# Side chains at the interface of a minibinder and a DUF6265 protein

The surface covered by the binder was a stretch of β-strands and their adjoining loops on a DUF6265 domain-containing protein from a Saprospiraceae bacterium. It mixed aromatic and aliphatic side chains with charged ones. All structures and binding effects described here were predicted by computation, and none was measured in a laboratory.

Target sequence: MNMQLTVLLGFVLLSTCQTPERDLAELDWLLGHWERLDAQDGVSAYEKWAETTKQEYSGIGISLREADTLFIERLSLFVAGQTVYYAADVPENPEPVWFALTESGDEHATFENPGHDFPKTIAYRLTAPDSLHVRISGDERAIDFFFVKRL

Starting binder, a helical protein of 71 residues: MDKEKVKKVLEAAKESGLDGSGLEFAAYLRILLAYLNDDPSFPGTEEEIEKSFNIVKDILEKKGIDPFEEE

Structure prediction before any mutation:
Amino acid sequence: MNMQLTVLLGFVLLSTCQTPERDLAELDWLLGHWERLDAQDGVSAYEKWAETTKQEYSGIGISLREADTLFIERLSLFVAGQTVYYAADVPENPEPVWFALTESGDEHATFENPGHDFPKTIAYRLTAPDSLHVRISGDERAIDFFFVKRL
Amino acid sequence: MDKEKVKKVLEAAKESGLDGSGLEFAAYLRILLAYLNDDPSFPGTEEEIEKSFNIVKDILEKKGIDPFEEE
């Protein structure tokens, strides 16, 4: 029996101790249904996040008038390599726009794409257990959005 | 960019409730609004303004809304 084969097999099993695969657990506070506080009269607007896998959350930004869907922007959070990305997909864009996670903590996360014209930065922050503030910004321009969690 | 066209696109978007949409789309609307109003706190480049205009117009058209019919 080849001792090199046995050692290699054991080494392969032990080499599963590489850096653990990155996951999205630090962003679990984003999961749920967030109702926008500042939508125009007669319009309901939501941002919803759901776990698809430990490495991928699916999101939507959606607006409705009564029961009619007015607009959907598809969102995702996903791991690529050791980096977390936020992607926004407006269907009329030729490609989704990716923002890399650059800062995070227990109840906040900042995503950046310096190459995008606007926004370059998307910052999510809980201001209370069920209150979410989102700021998009770049080149001294900013827009703020406020959400409450829908139970 | 022709400000009268921008105004019509923004009015049509508001009438159809599009200002409550996702964050990236809200950025397009904000750029157009700033341009229309010459807002010095939110300056857009010519490329940003043209891109924003075309995206909003294309969305309205796919919903069957022609912002330029009502003159």

The binder's helix 2 lay against the target's F71, E73, F118 and F145, with the preceding loop reaching Q40. Helix 3 met the target's L70, E92, D117 and R141. Each mutant was made from the incumbent, the best design up to that point, and compared with it.

## E48->S

E48->S was predicted to impair binding. On helix 3, the glutamate had formed a salt bridge with the target's R141, despite lying near the like charge of D117. Serine hydrogen-bonded to D117 but gave up that bridge, and the binder's K51 lost its own bridge to D117. The lost charge pairs probably outweighed any relief from repulsion, and the starting design stayed.

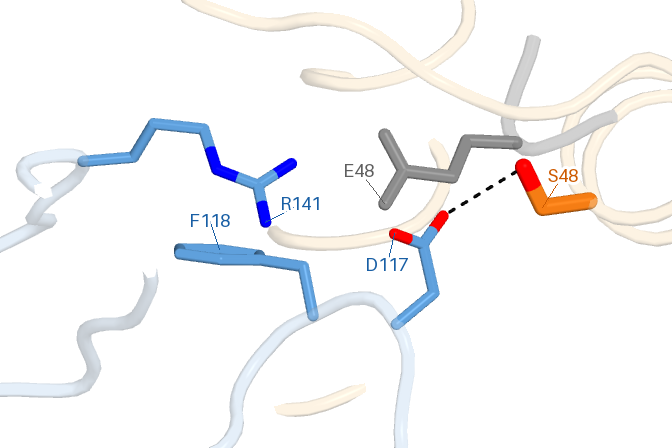
E48->S near the target's D117, F118 and R141, with the old side chain gray, the new one orange and target residues blue. In every panel, a dashed line is a polar contact in that particular model; a bond that most other predictions lack is treated as absent in the text.

## L18->N, R30->M and I59->Y

Together, L18->N, R30->M and I59->Y ranked worse and were dropped. In the loop, the polar asparagine kept leucine's contact with the target's F71 but not with L70. Methionine on helix 2 rested on the target's I143, as arginine had. Tyrosine on helix 3 still met F71 and E92 and added a hydrogen bond to the L70 backbone. Reduced hydrophobic cover at binder position 18 was a possible cause, though no change was isolated.

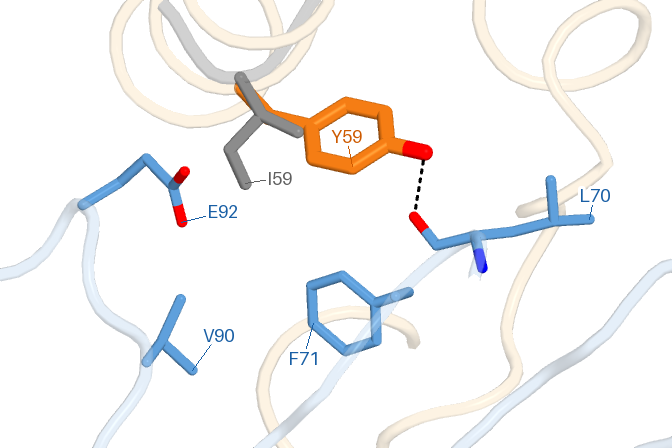
I59->Y beside the target's L70, F71, V90 and E92.

## D58->E

The calculation was indifferent to D58->E. Aspartate on helix 3 had only grazed the target's E92, while the longer glutamate lay against it. Closer contact between two acids presumably offered little, and the incumbent stood.

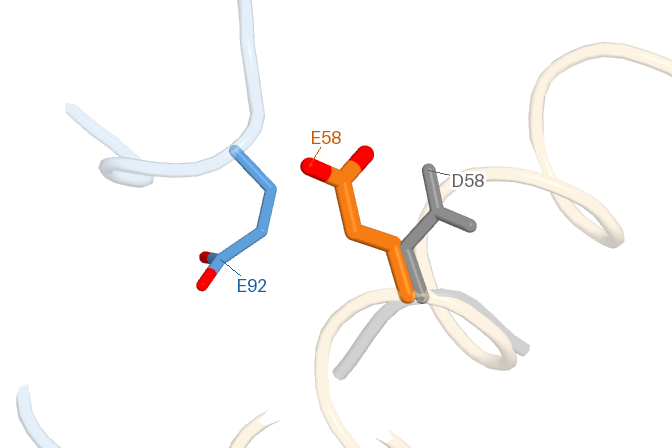
D58->E next to the target's E92.

## I31->M

I31->M ranked about level with the incumbent and was not kept. This helix 2 residue went from brushing the target's F118 to brushing R141, so neither side chain appeared to contribute much to the interface.

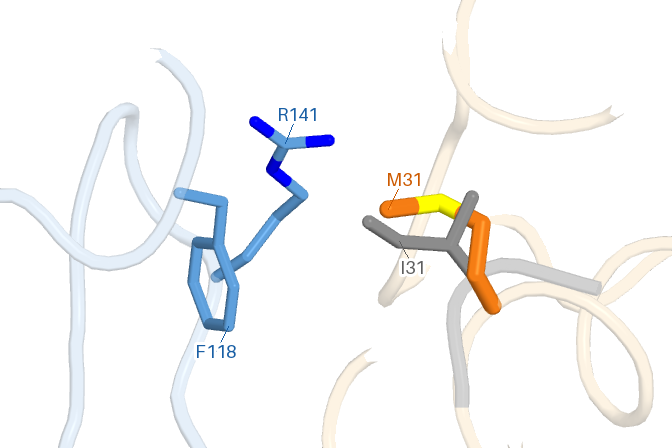
I31->M with the target's F118 and R141.

## D19->Y

With D19->Y, the binder was predicted to bind far worse. The loop aspartate had rested against the target's Q40. The tyrosine mutant could not be placed reliably on the target, leaving no new contacts to explain the result, and it was discarded.

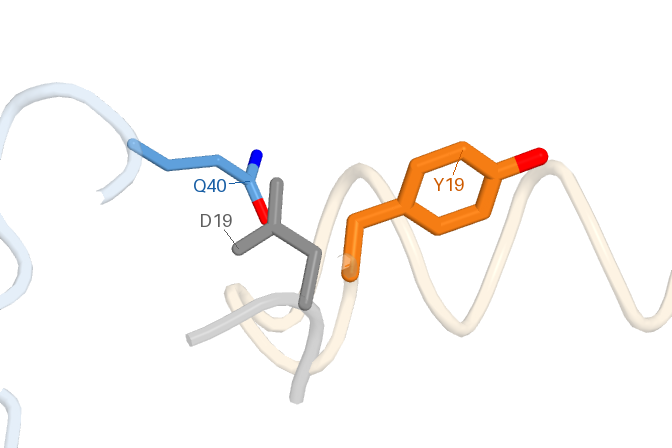
D19->Y near the target's Q40.

## D19->F, E24->N and K51->Q

The combination of D19->F, E24->N and K51->Q was predicted to improve binding, and all three changes were carried forward. Phenylalanine kept the loop against the target's Q40 and added a backbone hydrogen bond to it. On helix 2, glutamate had touched the target's V90 and hydrogen-bonded to H116. Asparagine instead leaned on E73 and hydrogen-bonded to it, while preserving the existing backbone bond. On helix 3, glutamine gave up lysine's salt bridge to the target's D117 and found no steady partner.

Elsewhere, the binder's S21 gained a backbone bond to the target's R36, and L23 traded the target's I136 for F147. Removing an acid from beside E73 may have helped, but the credit could not be divided among the changes.

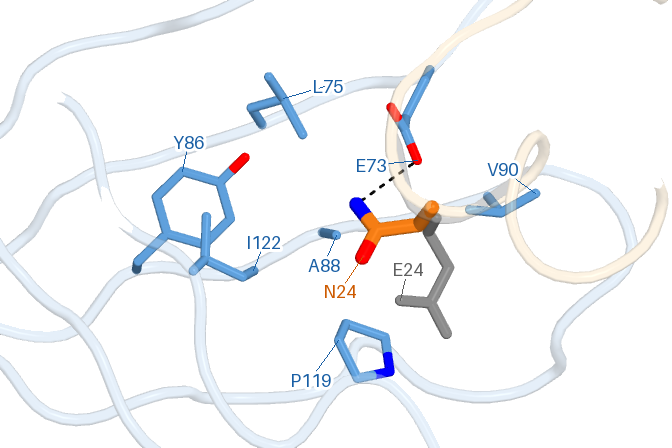
E24->N among the target's E73, L75, Y86, A88, V90, P119 and I122.

## L23->K

L23->K was strongly disfavored by the calculation and was rejected. Near the start of helix 2, leucine had nestled against the target's V134, F145 and F147, with its backbone bonded to E73. No dependable bound arrangement emerged for lysine. Burying a charge against such nonpolar residues would cost it its hydration, a likely reason for the decline.

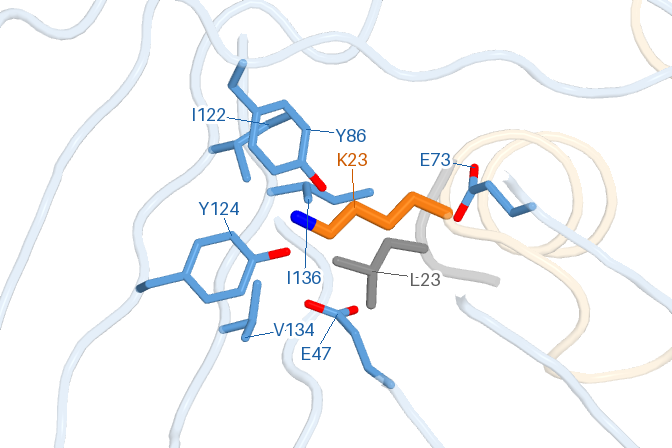
L23->K, overlaid on the earlier pose, with the target's E47, E73, Y86, V134 and I136.

## F19->Y, S21->V and F42->W

The mutant carrying F19->Y, S21->V and F42->W was predicted to bind worse, so the incumbent remained. All three positions lay in loops. Tyrosine scarcely reached the target's Q40 and lost the backbone bond there. Valine touched the target's S63 and F71 but lacked serine's backbone bond to R36. Tryptophan covered the same target residues as phenylalanine: F118, R141, A142 and I143. The missing hydrogen bonds suggested a less well seated loop, without identifying which change was responsible.

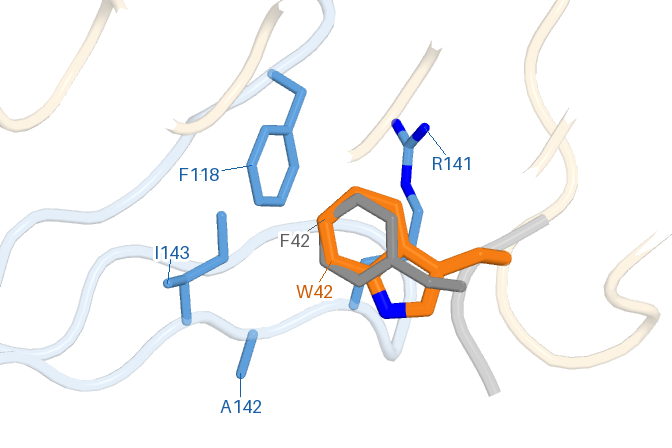
F42->W against the target's F118, R141, A142 and I143.

## L23->K, E48->Q and I55->V

L23->K, E48->Q and I55->V together ranked far worse and were set aside. The mutant had no trustworthy position on the target. It replaced the leucine that met the target's V134, F145 and F147, neutralized the salt bridge partner of R141, and shortened a helix 3 residue that had only skimmed E92 and N93. Since L23->K alone had caused a large decline, little could be learned about the other two.

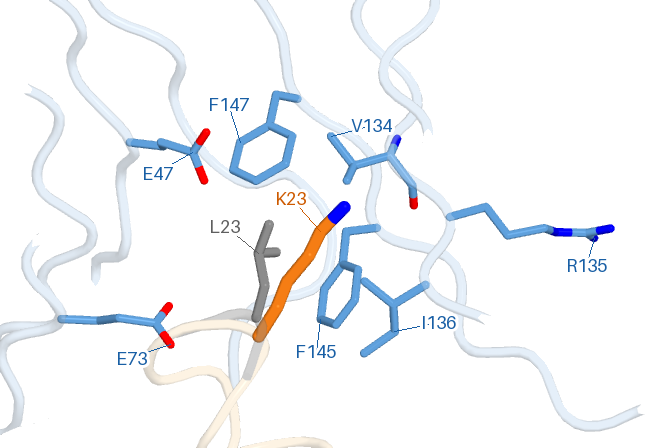
L23->K, superimposed on the earlier pose, with the target's E73, V134, I136, F145 and F147.

## K63->V

K63->V was predicted to impair binding severely and was not adopted. The helix 3 lysine had hydrogen-bonded to the backbone of the target's L70, and the mutant's placement was too uncertain to interpret. Valine has neither lysine's reach nor its hydrogen-bonding group, and it suits helices less well. Any of these differences could have mattered.

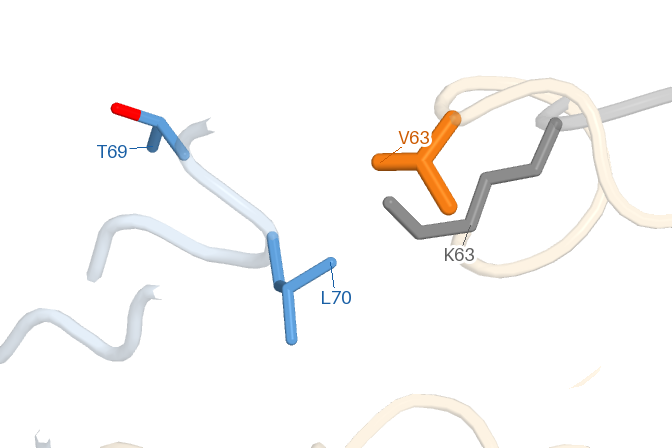
K63->V beside the target's T69 and L70.

## I59->F

The calculation favored I59->F, which became the incumbent. In the previous incumbent, this helix 3 isoleucine had contacted only the target's E92, whereas phenylalanine spanned F71, P91 and E92. A broad, flat ring plausibly covered the aromatic and proline surfaces more fully. The binder's F25 also reached the target's V90, although hydrogen bonds from S21 to the target's R36 and from N24 to E73 were lost.

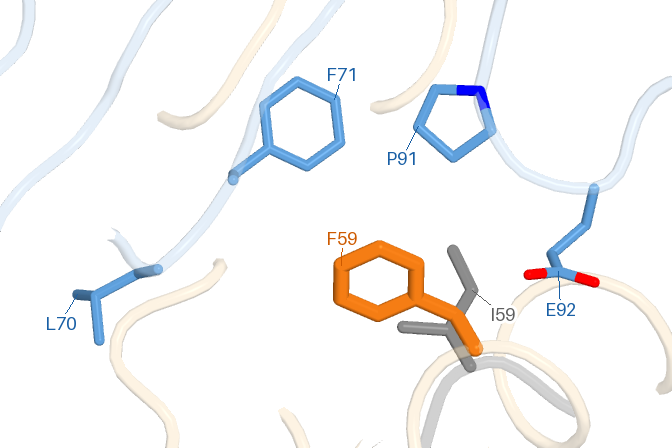
I59->F with the target's L70, F71, P91 and E92.

## S16->A

S16->A left predicted binding essentially unchanged and was passed over. On helix 1, both serine and alanine only glanced off the target's R65 and L70, so the hydroxyl seemed dispensable. A few helix 2 contacts rearranged to no net effect.

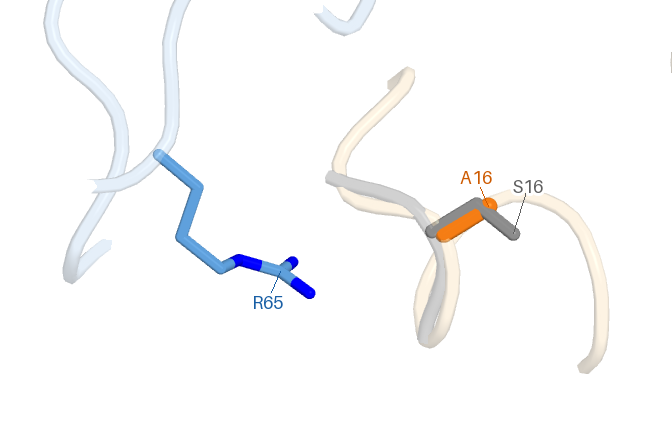
S16->A near the target's R65.

## G22->M

G22->M was neither favored nor disfavored, and glycine was retained. The loop glycine had made a backbone hydrogen bond to the target's R36. Methionine bonded through its backbone to E73 and lay against V134 and F145, and the binder shifted on the target. Its E15 gained a salt bridge to the target's R65, but L23 left the target's F145 and F19 lost its bond to Q40. The new contacts apparently replaced old ones instead of adding to them.

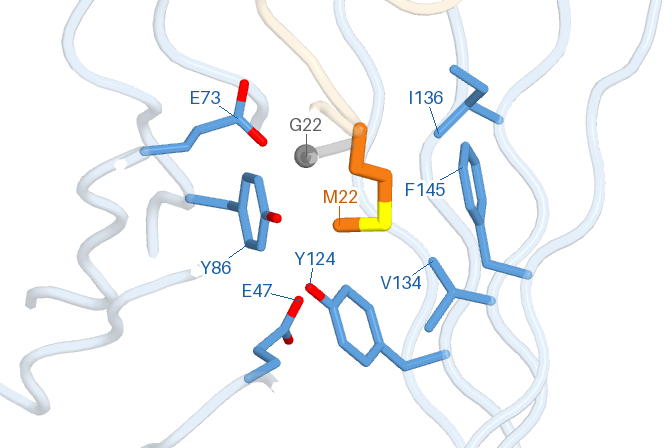
G22->M among the target's E73, Y86, V134, I136 and F145.

## N24->F

The N24->F mutant was predicted to bind better and took over as incumbent. Asparagine on helix 2 had touched the target's V90 and made a backbone bond to E73. Phenylalanine kept both, lay along E73, and reached into a pocket lined by the target's A88, F99, P119 and I122. Filling this nonpolar space, which neither glutamate nor asparagine had done, was the likely source of the gain. The binder's L18 also picked up contacts with the target's Q40 and L70, while Y28 lost a hydrogen bond to the target's N93 and met P91.

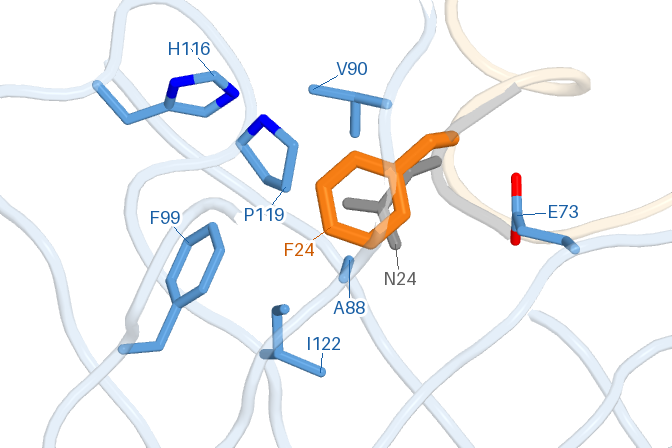
N24->F with the target's E73, A88, V90, F99, P119 and I122.

## F19->H, F25->N and A26->F

F19->H, F25->N and A26->F, made together, were heavily disfavored and discarded. No credible complex was obtained. Previously, the binder's F19 had rested on the target's Q40 and, on helix 2, F25 had covered the target's F71 while A26 sat against F145. Lost aromatic contact, crowding at the alanine site or a disturbed loop could each have contributed.

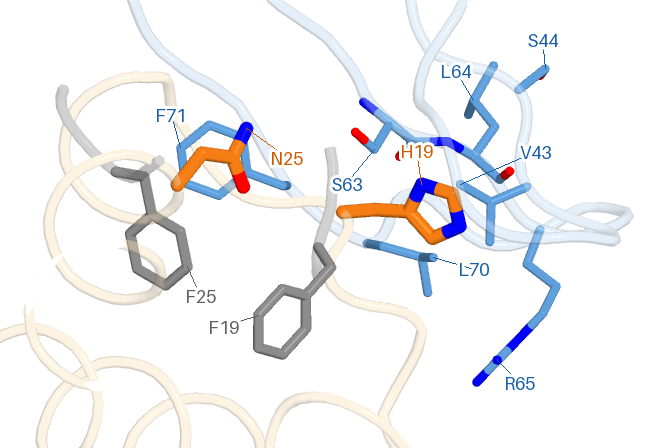
F25->N and F19->H, laid onto the earlier pose, with the target's V43, S63, R65, L70 and F71.

## L23->N

Binding was predicted to be much worse with L23->N, and leucine stayed. It had been seated against the target's V134 and F145, but the asparagine mutant found no convincing fit. Because a neutral amide fared poorly just as lysine had, the site seemed to need a hydrophobic side chain, and avoiding charge was not enough.

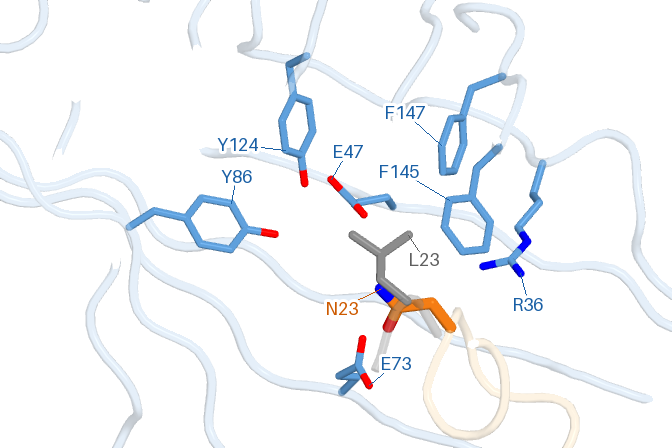
L23->N, overlaid on the earlier pose, with the target's R36, E47, E73, Y86, F145 and F147.

## F59->W

F59->W made no appreciable difference to the ranking and was not retained. Phenylalanine on helix 3 had lain against the target's F71, while tryptophan made only light contact with L70 and F71. The binder's L18 moved from the target's L70 to F71, and K63 lost its bond to the L70 backbone. The larger ring seemed tolerated, but it added no useful contact.

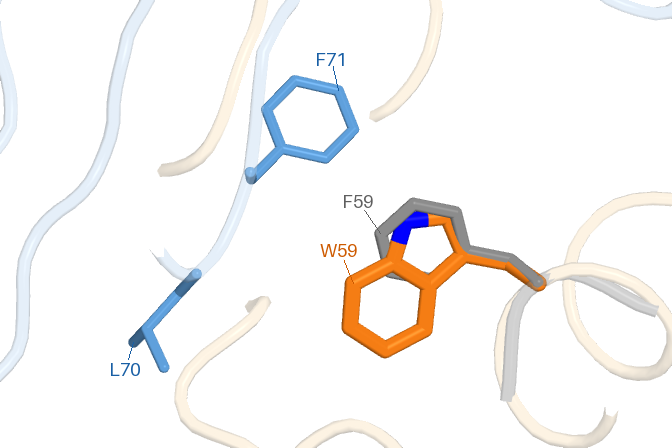
F59->W beside the target's L70 and F71.

## F19->M

F19->M ranked far worse, leaving the incumbent in place. The loop phenylalanine had leaned on the target's Q40 and bonded to it through the backbone, and the methionine mutant could not be positioned with any certainty. Hydrophobicity alone evidently did not suffice, and neither did an aromatic ring, given the earlier tyrosine result. The contacts did not explain this selectivity.

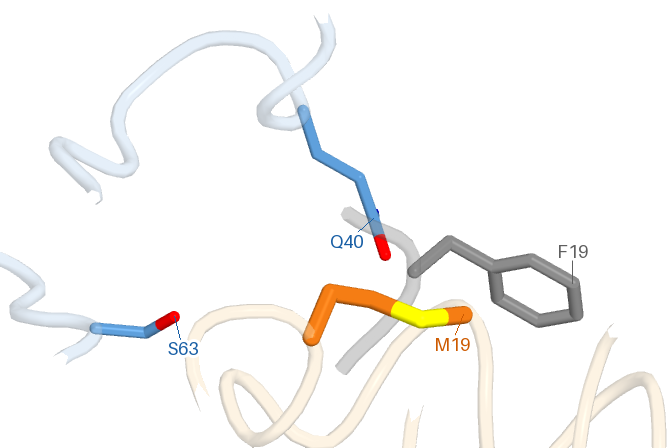
F19->M, superimposed on the earlier pose, near the target's Q40 and S63.

## The resulting design

The best design overall was the N24->F mutant, which differed from the start by D19->F, E24->F, K51->Q and I59->F. It was predicted to bind far better than the starting design, and its interface was modelled with confidence.

Its sequence: MDKEKVKKVLEAAKESGLFGSGLFFAAYLRILLAYLNDDPSFPGTEEEIEQSFNIVKDFLEKKGIDPFEEE

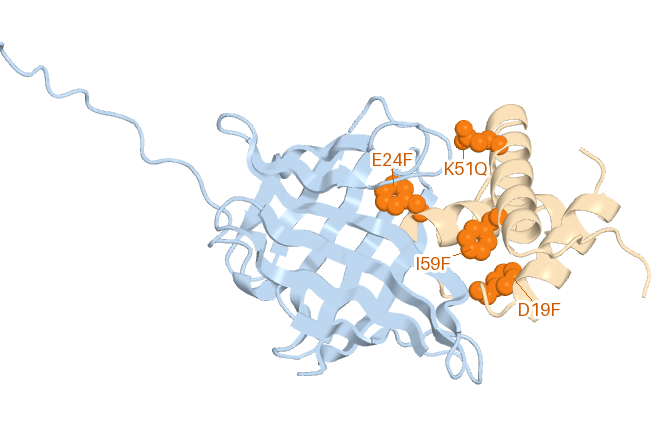
The whole final complex, with the target pale blue, the binder pale orange and the side chains that differ from the start as orange spheres.

## What this target wanted from a binder

The predictions favored a hydrophobic anchor at the start of helix 2: the binder's L23 against the target's V134 and F145, and F24 in the pocket formed by A88, V90, F99, P119 and I122. Backbone hydrogen bonds from this segment to the target's E73 accompanied the anchor. On helix 3, phenylalanine at position 59 was preferred to isoleucine beside the target's F71, and tryptophan offered nothing further. The binder's F25 and F42 also covered the target's F71 and F118, respectively, though neither was tested alone.

Among polar residues, the calculation favored keeping the binder's E48 opposite the target's R141, and K63 within reach of the target's L70 backbone. Binder position 19, beside the target's Q40, was sensitive: phenylalanine entered only as part of a combination, but every mutant that replaced it ranked worse.

The predictions argued against lysine or asparagine at binder position 23, tyrosine or methionine at 19, serine at 48 and valine at 63. Conservative changes at the lightly touching positions 16, 31 and 58 brought no computed gain, and neither did extra bulk at 22, which rearranged the interface without improving it.